The binding site treated here poses a mixed chemical problem. Several acidic side chains crowd around a small, shallow greasy patch built from alanine, leucine and valine, with a lysine close by. A binder must answer the negative charge and also cover the nonpolar surface. The target is a DUF4440 domain-containing protein from Microbacteriaceae; the binder is a nanobody, a single antibody domain that makes contact largely through three loops (CDR1 to CDR3). All structures are computed models, and the effect of each substitution is likewise inferred by comparing a structure prediction model's scores for the interface, not measured. Residues are numbered sequentially along each chain.

Target sequence: MAVLAAGHLRLRRRRAPHGRAAAAAQEDPPVTGEEDAAVVANREDDRWVALLAGDVDRLDDLLHDRLGYGHSSGARDSKADLLAKVDDGSLRYLRVDREVLDTVVVGDTALLVATMSADIELAGRPVALESVTLSVWVREADGWRLLAFQPTPRPPGA

Starting nanobody: EVQLVESGGGLVQAGESLRLSCAASGSIAGLNLGGWYRQPPGKQREGVAAISRRDREYYAESVKGRFAISKANAKNTVYLQMNSLRPEDTAVYYCKVSDRFDEYWGQGTQVTVSS

Predicted complex (target, then binder):
Amino acid sequence: MAVLAAGHLRLRRRRAPHGRAAAAAQEDPPVTGEEDAAVVANREDDRWVALLAGDVDRLDDLLHDRLGYGHSSGARDSKADLLAKVDDGSLRYLRVDREVLDTVVVGDTALLVATMSADIELAGRPVALESVTLSVWVREADGWRLLAFQPTPRPPGA
Amino acid sequence: EVQLVESGGGLVQAGESLRLSCAASGSIAGLNLGGWYRQPPGKQREGVAAISRRDREYYAESVKGRFAISKANAKNTVYLQMNSLRPEDTAVYYCKVSDRFDEYWGQGTQVTVSS
Repeated sequence: MAVLAAGHLRLRRRRAPHGRAAAAAQEDPPVTGEEDAAVVANREDDRWVALLAGDVDRLDDLLHDRLGYGHSSGARDSKADLLAKVDDGSLRYLRVDREVLDTVVVGDTALLVATMSADIELAGRPVALESVTLSVWVREADGWRLLAFQPTPRPPGA
Repeated sequence: EVQLVESGGGLVQAGESLRLSCAASGSIAGLNLGGWYRQPPGKQREGVAAISRRDREYYAESVKGRFAISKANAKNTVYLQMNSLRPEDTAVYYCKVSDRFDEYWGQGTQVTVSS
């Protein structure tokens, strides 16, 4: 029996009886996947903000050197290739609406699944996307970096 | 159809240099000569370098400081200058160009670096 619904519930803290001030309100219980999931969620948001702004310097900080960036077409770009396309505007994200469906943290790896509705430009031509996306983040010595992104297209109005 | 022709590969000793070229035949929209990739023996293909229309250069960490990408707009050609070559740089090197939905790859040029 035992279901980790919503993931990763931990033992609840007992409340101290009398207003023992939270003098040492720290070093409390070790935080585990919940803290990492929050960090990764924030960095995934930052990555989308950087894509929408065309901010290649921020993307360089967020992306792993070994990144594989998948596109709905099935094409896959390296980090260097993606950064060049964002820099020169041959790939532009104009609008992105997302809903996170699931976040799973296992050790130094985090998986984030979301819906994505986006308007983009490819080589100057508008394209509308509807997808379910997987983002894979890995923790390096200096923080979490995006290692893989893969959309699965959903047919519009099928 | 676009054809990409890589050239400049060969056998060299560690520490030497090579210059690869990727020339496009046919009409290509601007500087979409994309990036350089390489496939070491028995390993997966990996990205090496790319250059934007604004001449901003992007490199894999393993080659920063040793490789330099550049382009000659009048010749529709992208170059990869590879200095201080190491045996680990041994690979088939490819250039890639993409437009909206299609990718085009060259046939590759072999670079072999002996110790």

In the starting model, binder residues Arg53, Arg54 and Arg56 in CDR2 face target residues Asp87 and Asp88, while binder Tyr58 lies over target Ala80, Leu83 and Ala84. In CDR3, binder Lys96 pairs with target Asp77 and Asp81, and binder Phe101 covers target Leu122 and Val127. This design is the first current lead.

## Arg56Asn and Tyr58Leu

The mutant combining Arg56Asn and Tyr58Leu appears to impair binding to the target severely, so the current lead stands. In the lead, binder Arg56 lies against target Asp87, and binder Tyr58 covers target Ala80, Leu83, Ala84 and Asp87. With both replaced, the model no longer settles on a placement for the binder, and no new contacts can be read. One plausible factor is the joint loss of a positive charge and an aromatic ring, but the pair cannot be separated here.

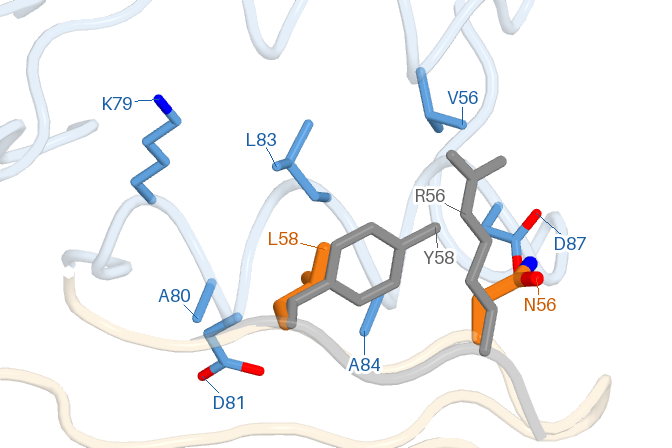
Arg56Asn and Tyr58Leu near target Val56, Ala80, Leu83 and Asp87, laid onto the earlier pose, with old side chains gray, new ones orange and target residues blue. Only one of the repeated predictions is pictured each time, with dashes for its possible hydrogen bonds; some don't hold up in repeat predictions, and the text doesn't count them.

## Arg53Lys

Per the model, Arg53Lys probably enhances recognition of the target by a large margin, and lysine is carried forward. Binder Arg53 forms a salt bridge with target Asp88 and rests against it. Lys53 still rests against Asp88, but the salt bridge gives way to a hydrogen bond from the lysine's own backbone. Both side chains are positively charged, and these contacts do not explain so large a gain.

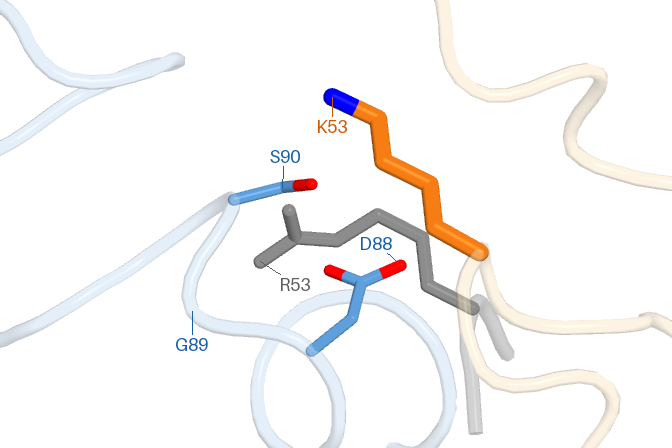
Arg53Lys beside target Asp88, Gly89 and Ser90.

## Ser52Phe, Tyr58Trp, Ser98Met and Arg100Val

The affinity of the mutant carrying Ser52Phe, Tyr58Trp, Ser98Met and Arg100Val is estimated to be higher than that of the current lead, and all four substitutions are kept. Binder Ser52 hydrogen-bonds to target Asp87; Phe52 instead covers Leu83, Ala84 and Asp87. Trp58 keeps the cover over Ala80 and Leu83, adds Lys79, and hydrogen-bonds to target Asp60. Met98 trades a hydrogen bond with target Lys85 for packing against Asp81 and Lys85. Arg100, which sits near the like-charged target Arg125, becomes a valine with only slight contact.

The binder also shifts, and Arg56 now reaches target Val56 and pairs with Asp57. The larger nonpolar surface probably suits the greasy patch, though no single substitution can claim the gain.

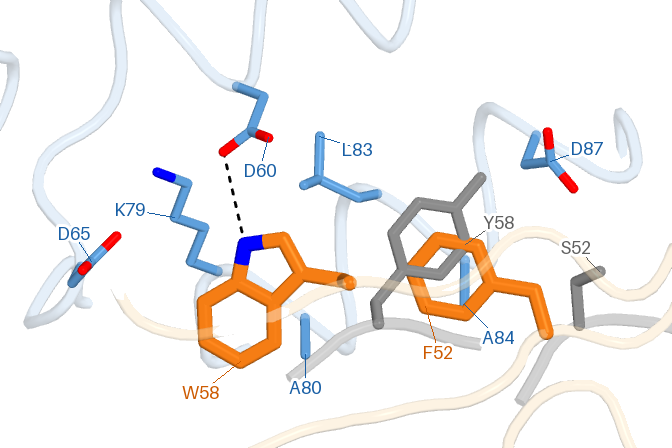
Ser52Phe and Tyr58Trp near target Asp60, Lys79, Ala80, Leu83, Ala84 and Asp87.

## Asn32Glu, Phe52Glu, Arg54His and Phe101Leu

The verdict on Asn32Glu, Phe52Glu, Arg54His and Phe101Leu together is strongly reduced predicted binding, and the current lead is retained. There, binder Asn32 hydrogen-bonds to target Ser90, Phe52 covers Leu83 and Ala84, the Arg54 side chain hydrogen-bonds to the backbone of Asp87, and Phe101 lies on Ala123. The mutant yields no dependable placement. Two new negative charges facing an acidic surface are a likely liability, although the four effects remain entangled.

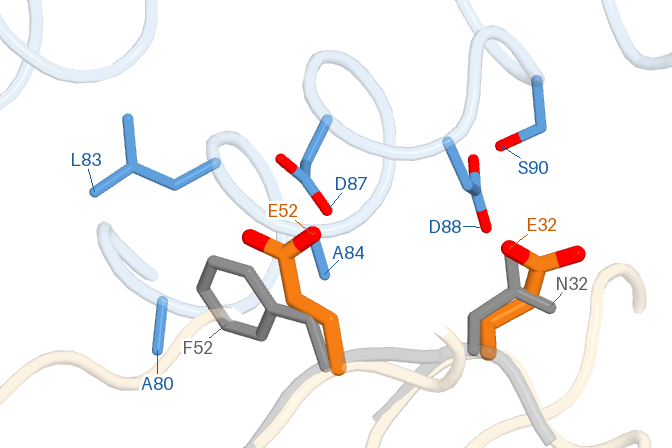
Asn32Glu and Phe52Glu near target Leu83, Ala84, Asp87, Asp88 and Ser90, laid onto the earlier pose.

## Leu33Phe

Introducing Leu33Phe into the binder sharply decreases its predicted affinity for the target, and Leu33 is retained. In the current lead this CDR1 leucine nestles against target Ala80 and Ala84. With phenylalanine, the model loses confidence in how the two proteins meet. Both residues are nonpolar, so the added bulk may be what this position does not accommodate.

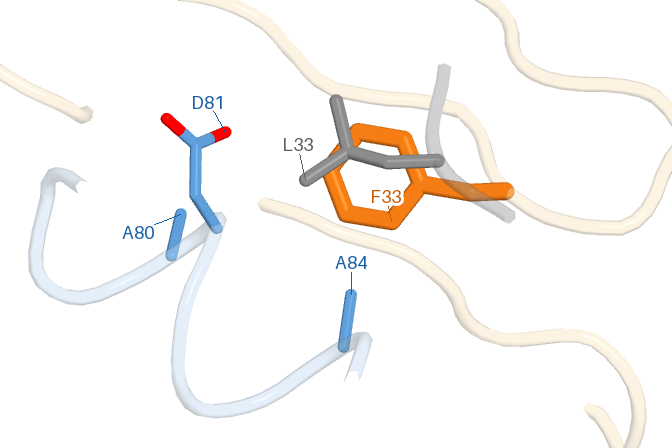
Leu33Phe near target Ala80, Asp81 and Ala84.

## Arg54Phe and Arg56Gly

Arg54Phe with Arg56Gly appears to impair binding to the target severely, and neither enters the current lead. Binder Arg54 hydrogen-bonds to the backbone of target Asp87, while Arg56 packs on Val56 and Asp87 and forms salt bridges with Asp57 and Asp87. In the mutant, the binder adopts a different pose: Phe54 lies against target Arg95, and Gly56 has no lasting contact. Removing two positive charges from an acidic site probably weakens the original arrangement, but the share of each is unknown.

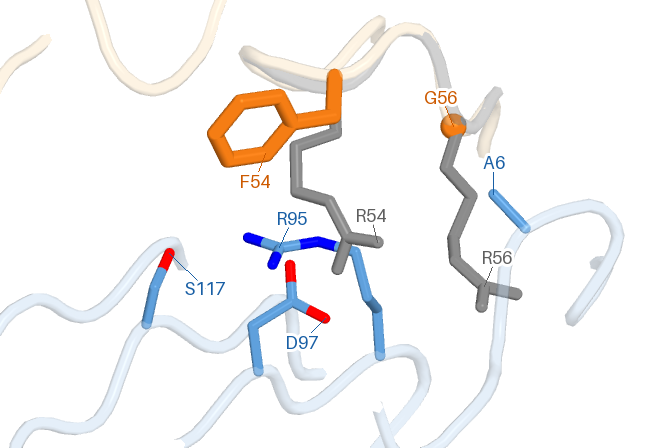
Arg54Phe and Arg56Gly near target Arg95, Asp97 and Ser117, with the earlier binder laid onto the new pose.

## Asn32Gln, Trp58Lys, Lys96Arg and Phe101Leu

Per the model, the combination of Asn32Gln, Trp58Lys, Lys96Arg and Phe101Leu probably impairs recognition of the target by a wide margin, leaving the current lead in place. Binder Trp58 there covers target Lys79, Ala80 and Leu83 and hydrogen-bonds to Asp60; Lys96 pairs with Asp81. None of the four replacements has a reliably placed contact. Trp58Lys removes a broad aromatic surface and puts a positive charge near target Lys79, a plausible but unisolated cause.

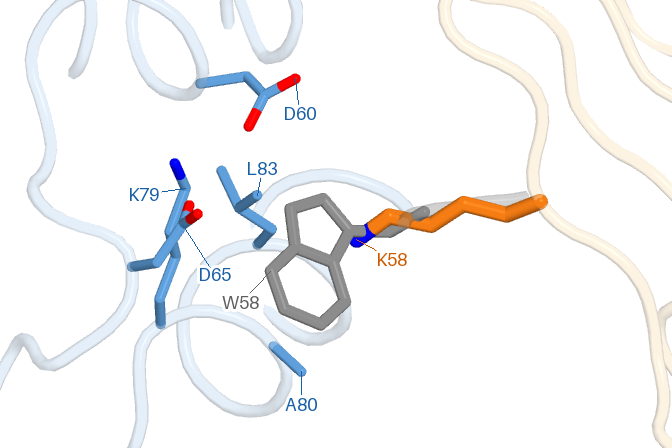
Trp58Lys near target Asp60, Lys79, Ala80 and Leu83.

## Arg56Ala

The affinity of the Arg56Ala mutant for the target is estimated to be lower than that of the current lead, so arginine stays. Binder Arg56 packs on target Val56 and Asp87 and forms salt bridges with Asp57 and Asp87. Ala56 merely grazes Asp87. As this substitution stands alone, the predicted loss belongs to it, most simply because alanine has neither the charge nor the length of arginine.

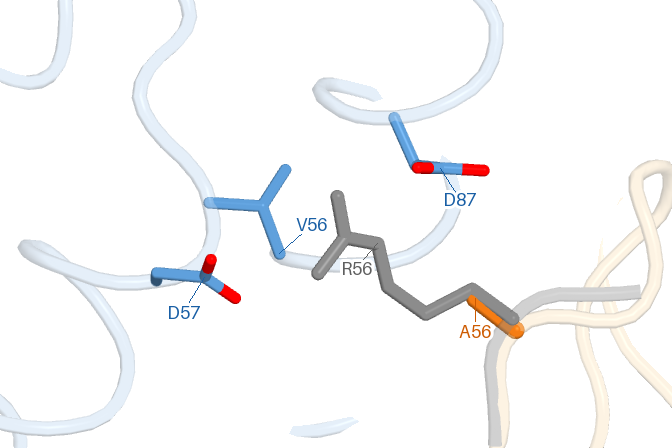
Arg56Ala near target Val56, Asp57 and Asp87.

## Leu31Tyr and Gly34Leu

The verdict on Leu31Tyr and Gly34Leu is improved predicted binding, and both join the current lead. Neither CDR1 position touches the target in a lasting way before or after the change. The one gain seen is elsewhere, where binder Val100 now packs on target Ala123. The contacts do not explain the improvement; an indirect effect through the binder's own packing is possible but not shown.

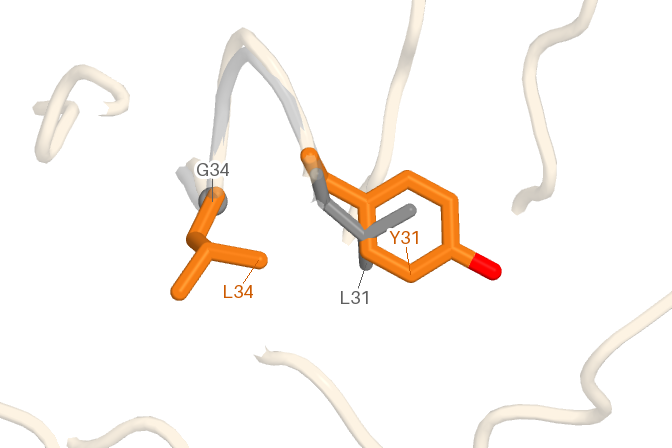
Leu31Tyr and Gly34Leu in the binder, with no target residue close enough to be drawn.

## Asp55Gly, Trp58Tyr, Val100Leu and Phe101Gly

Introducing Asp55Gly, Trp58Tyr, Val100Leu and Phe101Gly into the binder decreases its predicted affinity for the target, and none is adopted. Tyr58 still covers target Lys79, Ala80 and Leu83 but lacks tryptophan's hydrogen bond to Asp60, which binder Lys64 now meets with a salt bridge. Leu100 and Gly101 lose their predecessors' packing on Ala123, and Asp55 has no lasting contact to lose. Reduced nonpolar cover from CDR3 may contribute, though the contacts of binder Asn32 with Ser90 and Lys53 with Asp88 vanish too.

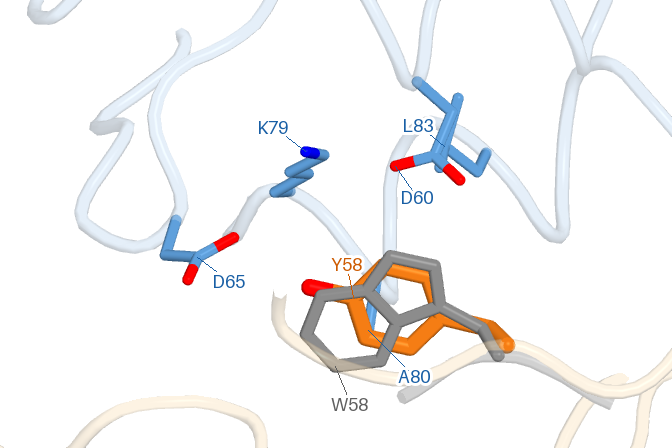
Trp58Tyr near target Asp60, Lys79, Ala80 and Leu83.

## Phe52Ile, Arg56Ser, Trp58Tyr and Phe101Gln

The mutant with Phe52Ile, Arg56Ser, Trp58Tyr and Phe101Gln appears to impair binding to the target severely, and the current lead persists. The substitutions alter the aromatic cover over target Leu83 and Ala84, the charge pairing with Asp57 and Asp87, and the packing on Ala123. No trustworthy pose emerges. Losing arginine's charge is a probable contributor, since Arg56Ala alone is also predicted to weaken binding, but the larger loss here cannot be apportioned.

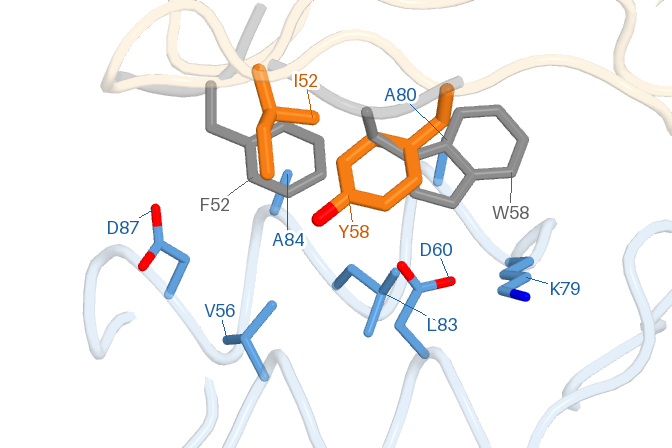
Phe52Ile and Trp58Tyr near target Asp60, Ala80, Leu83, Ala84 and Asp87.

## Phe52Val and Arg56Ser

Per the model, Phe52Val with Arg56Ser probably impairs recognition of the target greatly, and both are set aside. Binder Phe52 covers target Leu83, Ala84 and Asp87, next to the salt bridges of Arg56. The mutant has no well-defined placement. Valine is nonpolar but smaller and not aromatic, so it may cover the patch less fully; the paired loss of arginine prevents a firm conclusion.

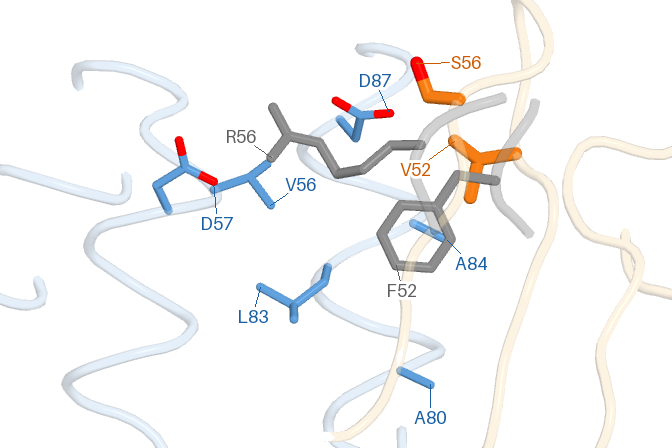
Phe52Val and Arg56Ser near target Val56, Asp57, Leu83, Ala84 and Asp87.

## Asn32Lys and Met98His

The affinity of the mutant bearing Asn32Lys and Met98His is estimated to be lower than that of the current lead, which is kept. Binder Asn32 hydrogen-bonds to both target Asp88 and Ser90; Lys32 forms a salt bridge with Asp88 but gives up Ser90. His98 hydrogen-bonds to Asp81 but loses methionine's packing on Lys85. New polar contacts evidently do not ensure a better prediction, and which substitution costs more is unresolved.

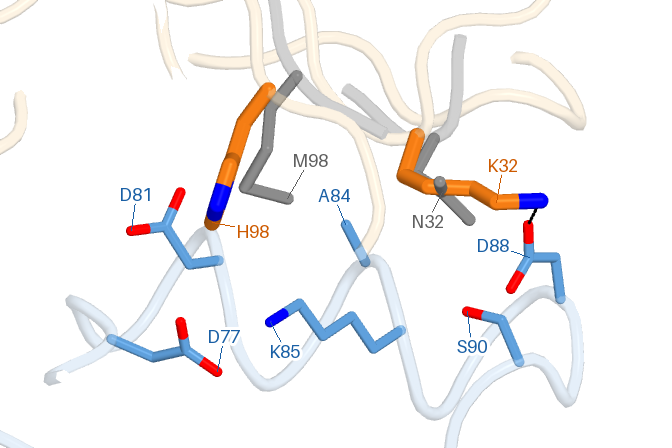
Asn32Lys and Met98His near target Asp81, Lys85, Asp88 and Ser90.

## Phe52Arg and Arg54Asn

The verdict on Phe52Arg and Arg54Asn is strongly reduced predicted binding, and the current lead is unchanged. Arg52 gains a salt bridge with target Asp87 and still touches Ala84, but no longer covers Leu83. Asn54 hydrogen-bonds to Asp87 in place of arginine's bond to that residue's backbone. Binder Arg56 also loses its packing on Val56 and Asp87. The added charge may not repay the lost aromatic cover, with the caveat that both positions change together.

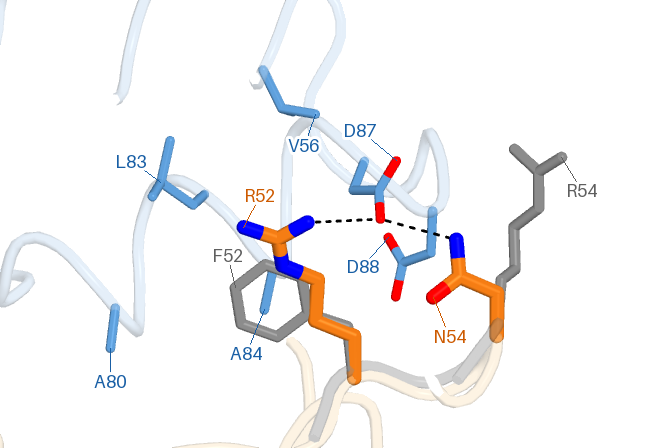
Phe52Arg and Arg54Asn near target Val56, Leu83, Ala84, Asp87 and Asp88.

## Phe52Leu, Trp58Tyr, Met98Glu and Asp99Asn

Introducing Phe52Leu, Trp58Tyr, Met98Glu and Asp99Asn into the binder greatly decreases its predicted affinity for the target, and the current lead holds. Binder Met98 packs on target Asp81 and Lys85, whereas Asp99 only skims Lys85. The mutant has no settled pose. Glu98 would bring negative charge close to Asp81, a plausible penalty, but the reduced aromatic surface at positions 52 and 58 could matter as well.

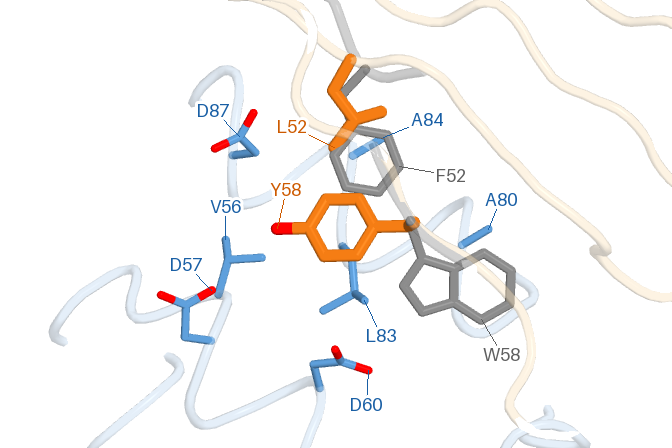
Phe52Leu and Trp58Tyr near target Asp60, Ala80, Leu83, Ala84 and Asp87.

## Lys53Arg

Lys53Arg appears to have almost no effect on binding to the target, so the current lead keeps lysine. Arg53 retains the packing on target Asp88 and adds a salt bridge with it, while neighboring binder Arg54 also comes to rest on Asp88. These extra contacts bring no clear predicted benefit. Conserved positive charge is the likely reason that the two residues are interchangeable in this context.

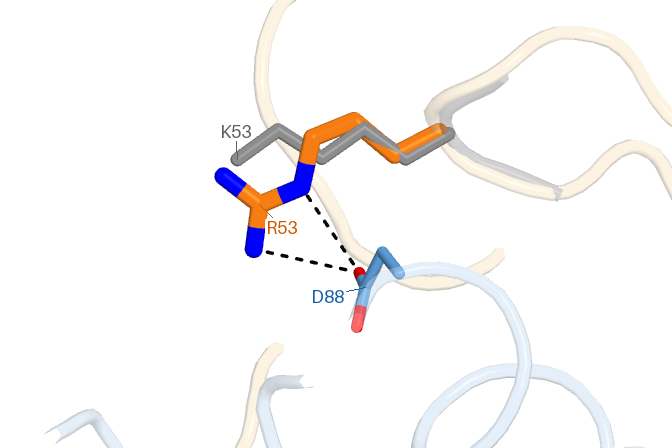
Lys53Arg beside target Asp88.

## Arg56Asn

Per the model, Arg56Asn alone probably impairs recognition of the target, and Arg56 is kept. Asn56 hydrogen-bonds to target Asp87 but loses the packing on Val56 and the salt bridge with Asp57. Binder Arg54 gains a salt bridge with Asp87, which does not appear to compensate. As with alanine, the loss probably reflects the missing charge and reach of arginine.

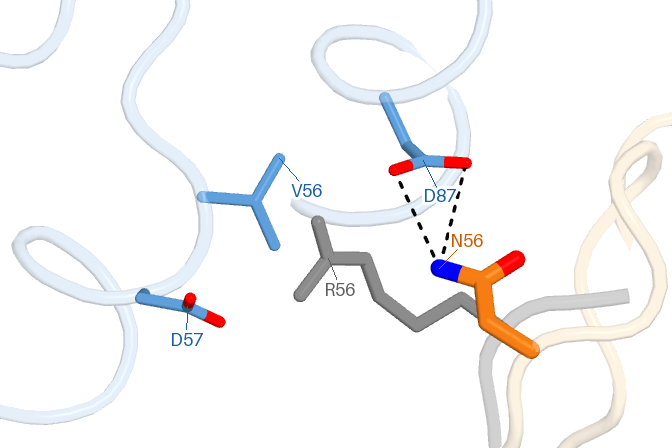
Arg56Asn near target Val56, Asp57 and Asp87.

## The final design

The best design overall is the lead formed with Leu31Tyr and Gly34Leu, which also carries Ser52Phe, Arg53Lys, Tyr58Trp, Ser98Met and Arg100Val. Its predicted binding is far better than that of the starting nanobody, and its modelled interface is confident.

Final nanobody: EVQLVESGGGLVQAGESLRLSCAASGSIAGYNLLGWYRQPPGKQREGVAAIFKRDREWYAESVKGRFAISKANAKNTVYLQMNSLRPEDTAVYYCKVMDVFDEYWGQGTQVTVSS

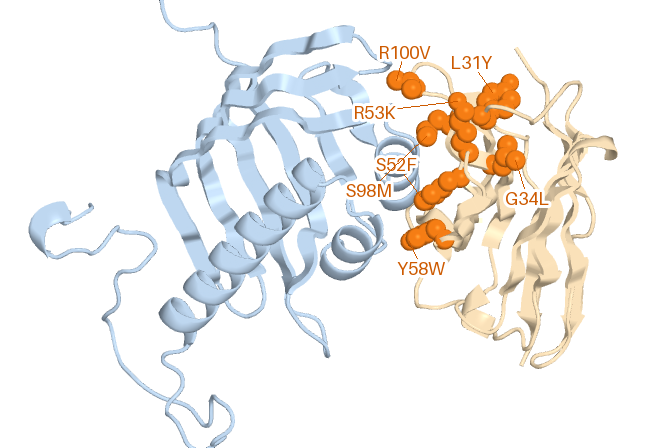
The whole final complex, with the target pale blue, the binder pale orange and the side chains that differ from the start shown as orange spheres.

## What this target wants from a binder

The predictions favor a positively charged rim around a nonpolar center. The clearest single requirement is arginine at binder position 56, facing target Val56, Asp57 and Asp87: alanine and asparagine each weaken predicted binding on their own. Position 53 favors a positive side chain beside Asp88. Lysine is far better than arginine in the starting design, yet the two are nearly equal in the later lead, so the preference depends on context. Arg54 and Lys96 also serve the acidic surface, but their replacements are tested only in combinations.

For the center, the predictions favor leucine at position 33 against Ala80 and Ala84; phenylalanine there is strongly disfavored. Phe52 and Trp58 supply broad aromatic cover over Ala80, Leu83 and Ala84. Every replacement of either in the later leads accompanies a loss, but never alone, so their individual worth is uncertain. The same doubt applies to Met98, Val100 and Phe101 in CDR3, and to Asn32, which bridges Asp88 and Ser90.

The predictions advise against adding negative charge near the aspartates, trimming the nonpolar cover, or assuming that a new salt bridge will repay lost packing. They also leave room for residues outside the contact surface: tyrosine at 31 and leucine at 34 help as a pair, for reasons the contacts do not reveal.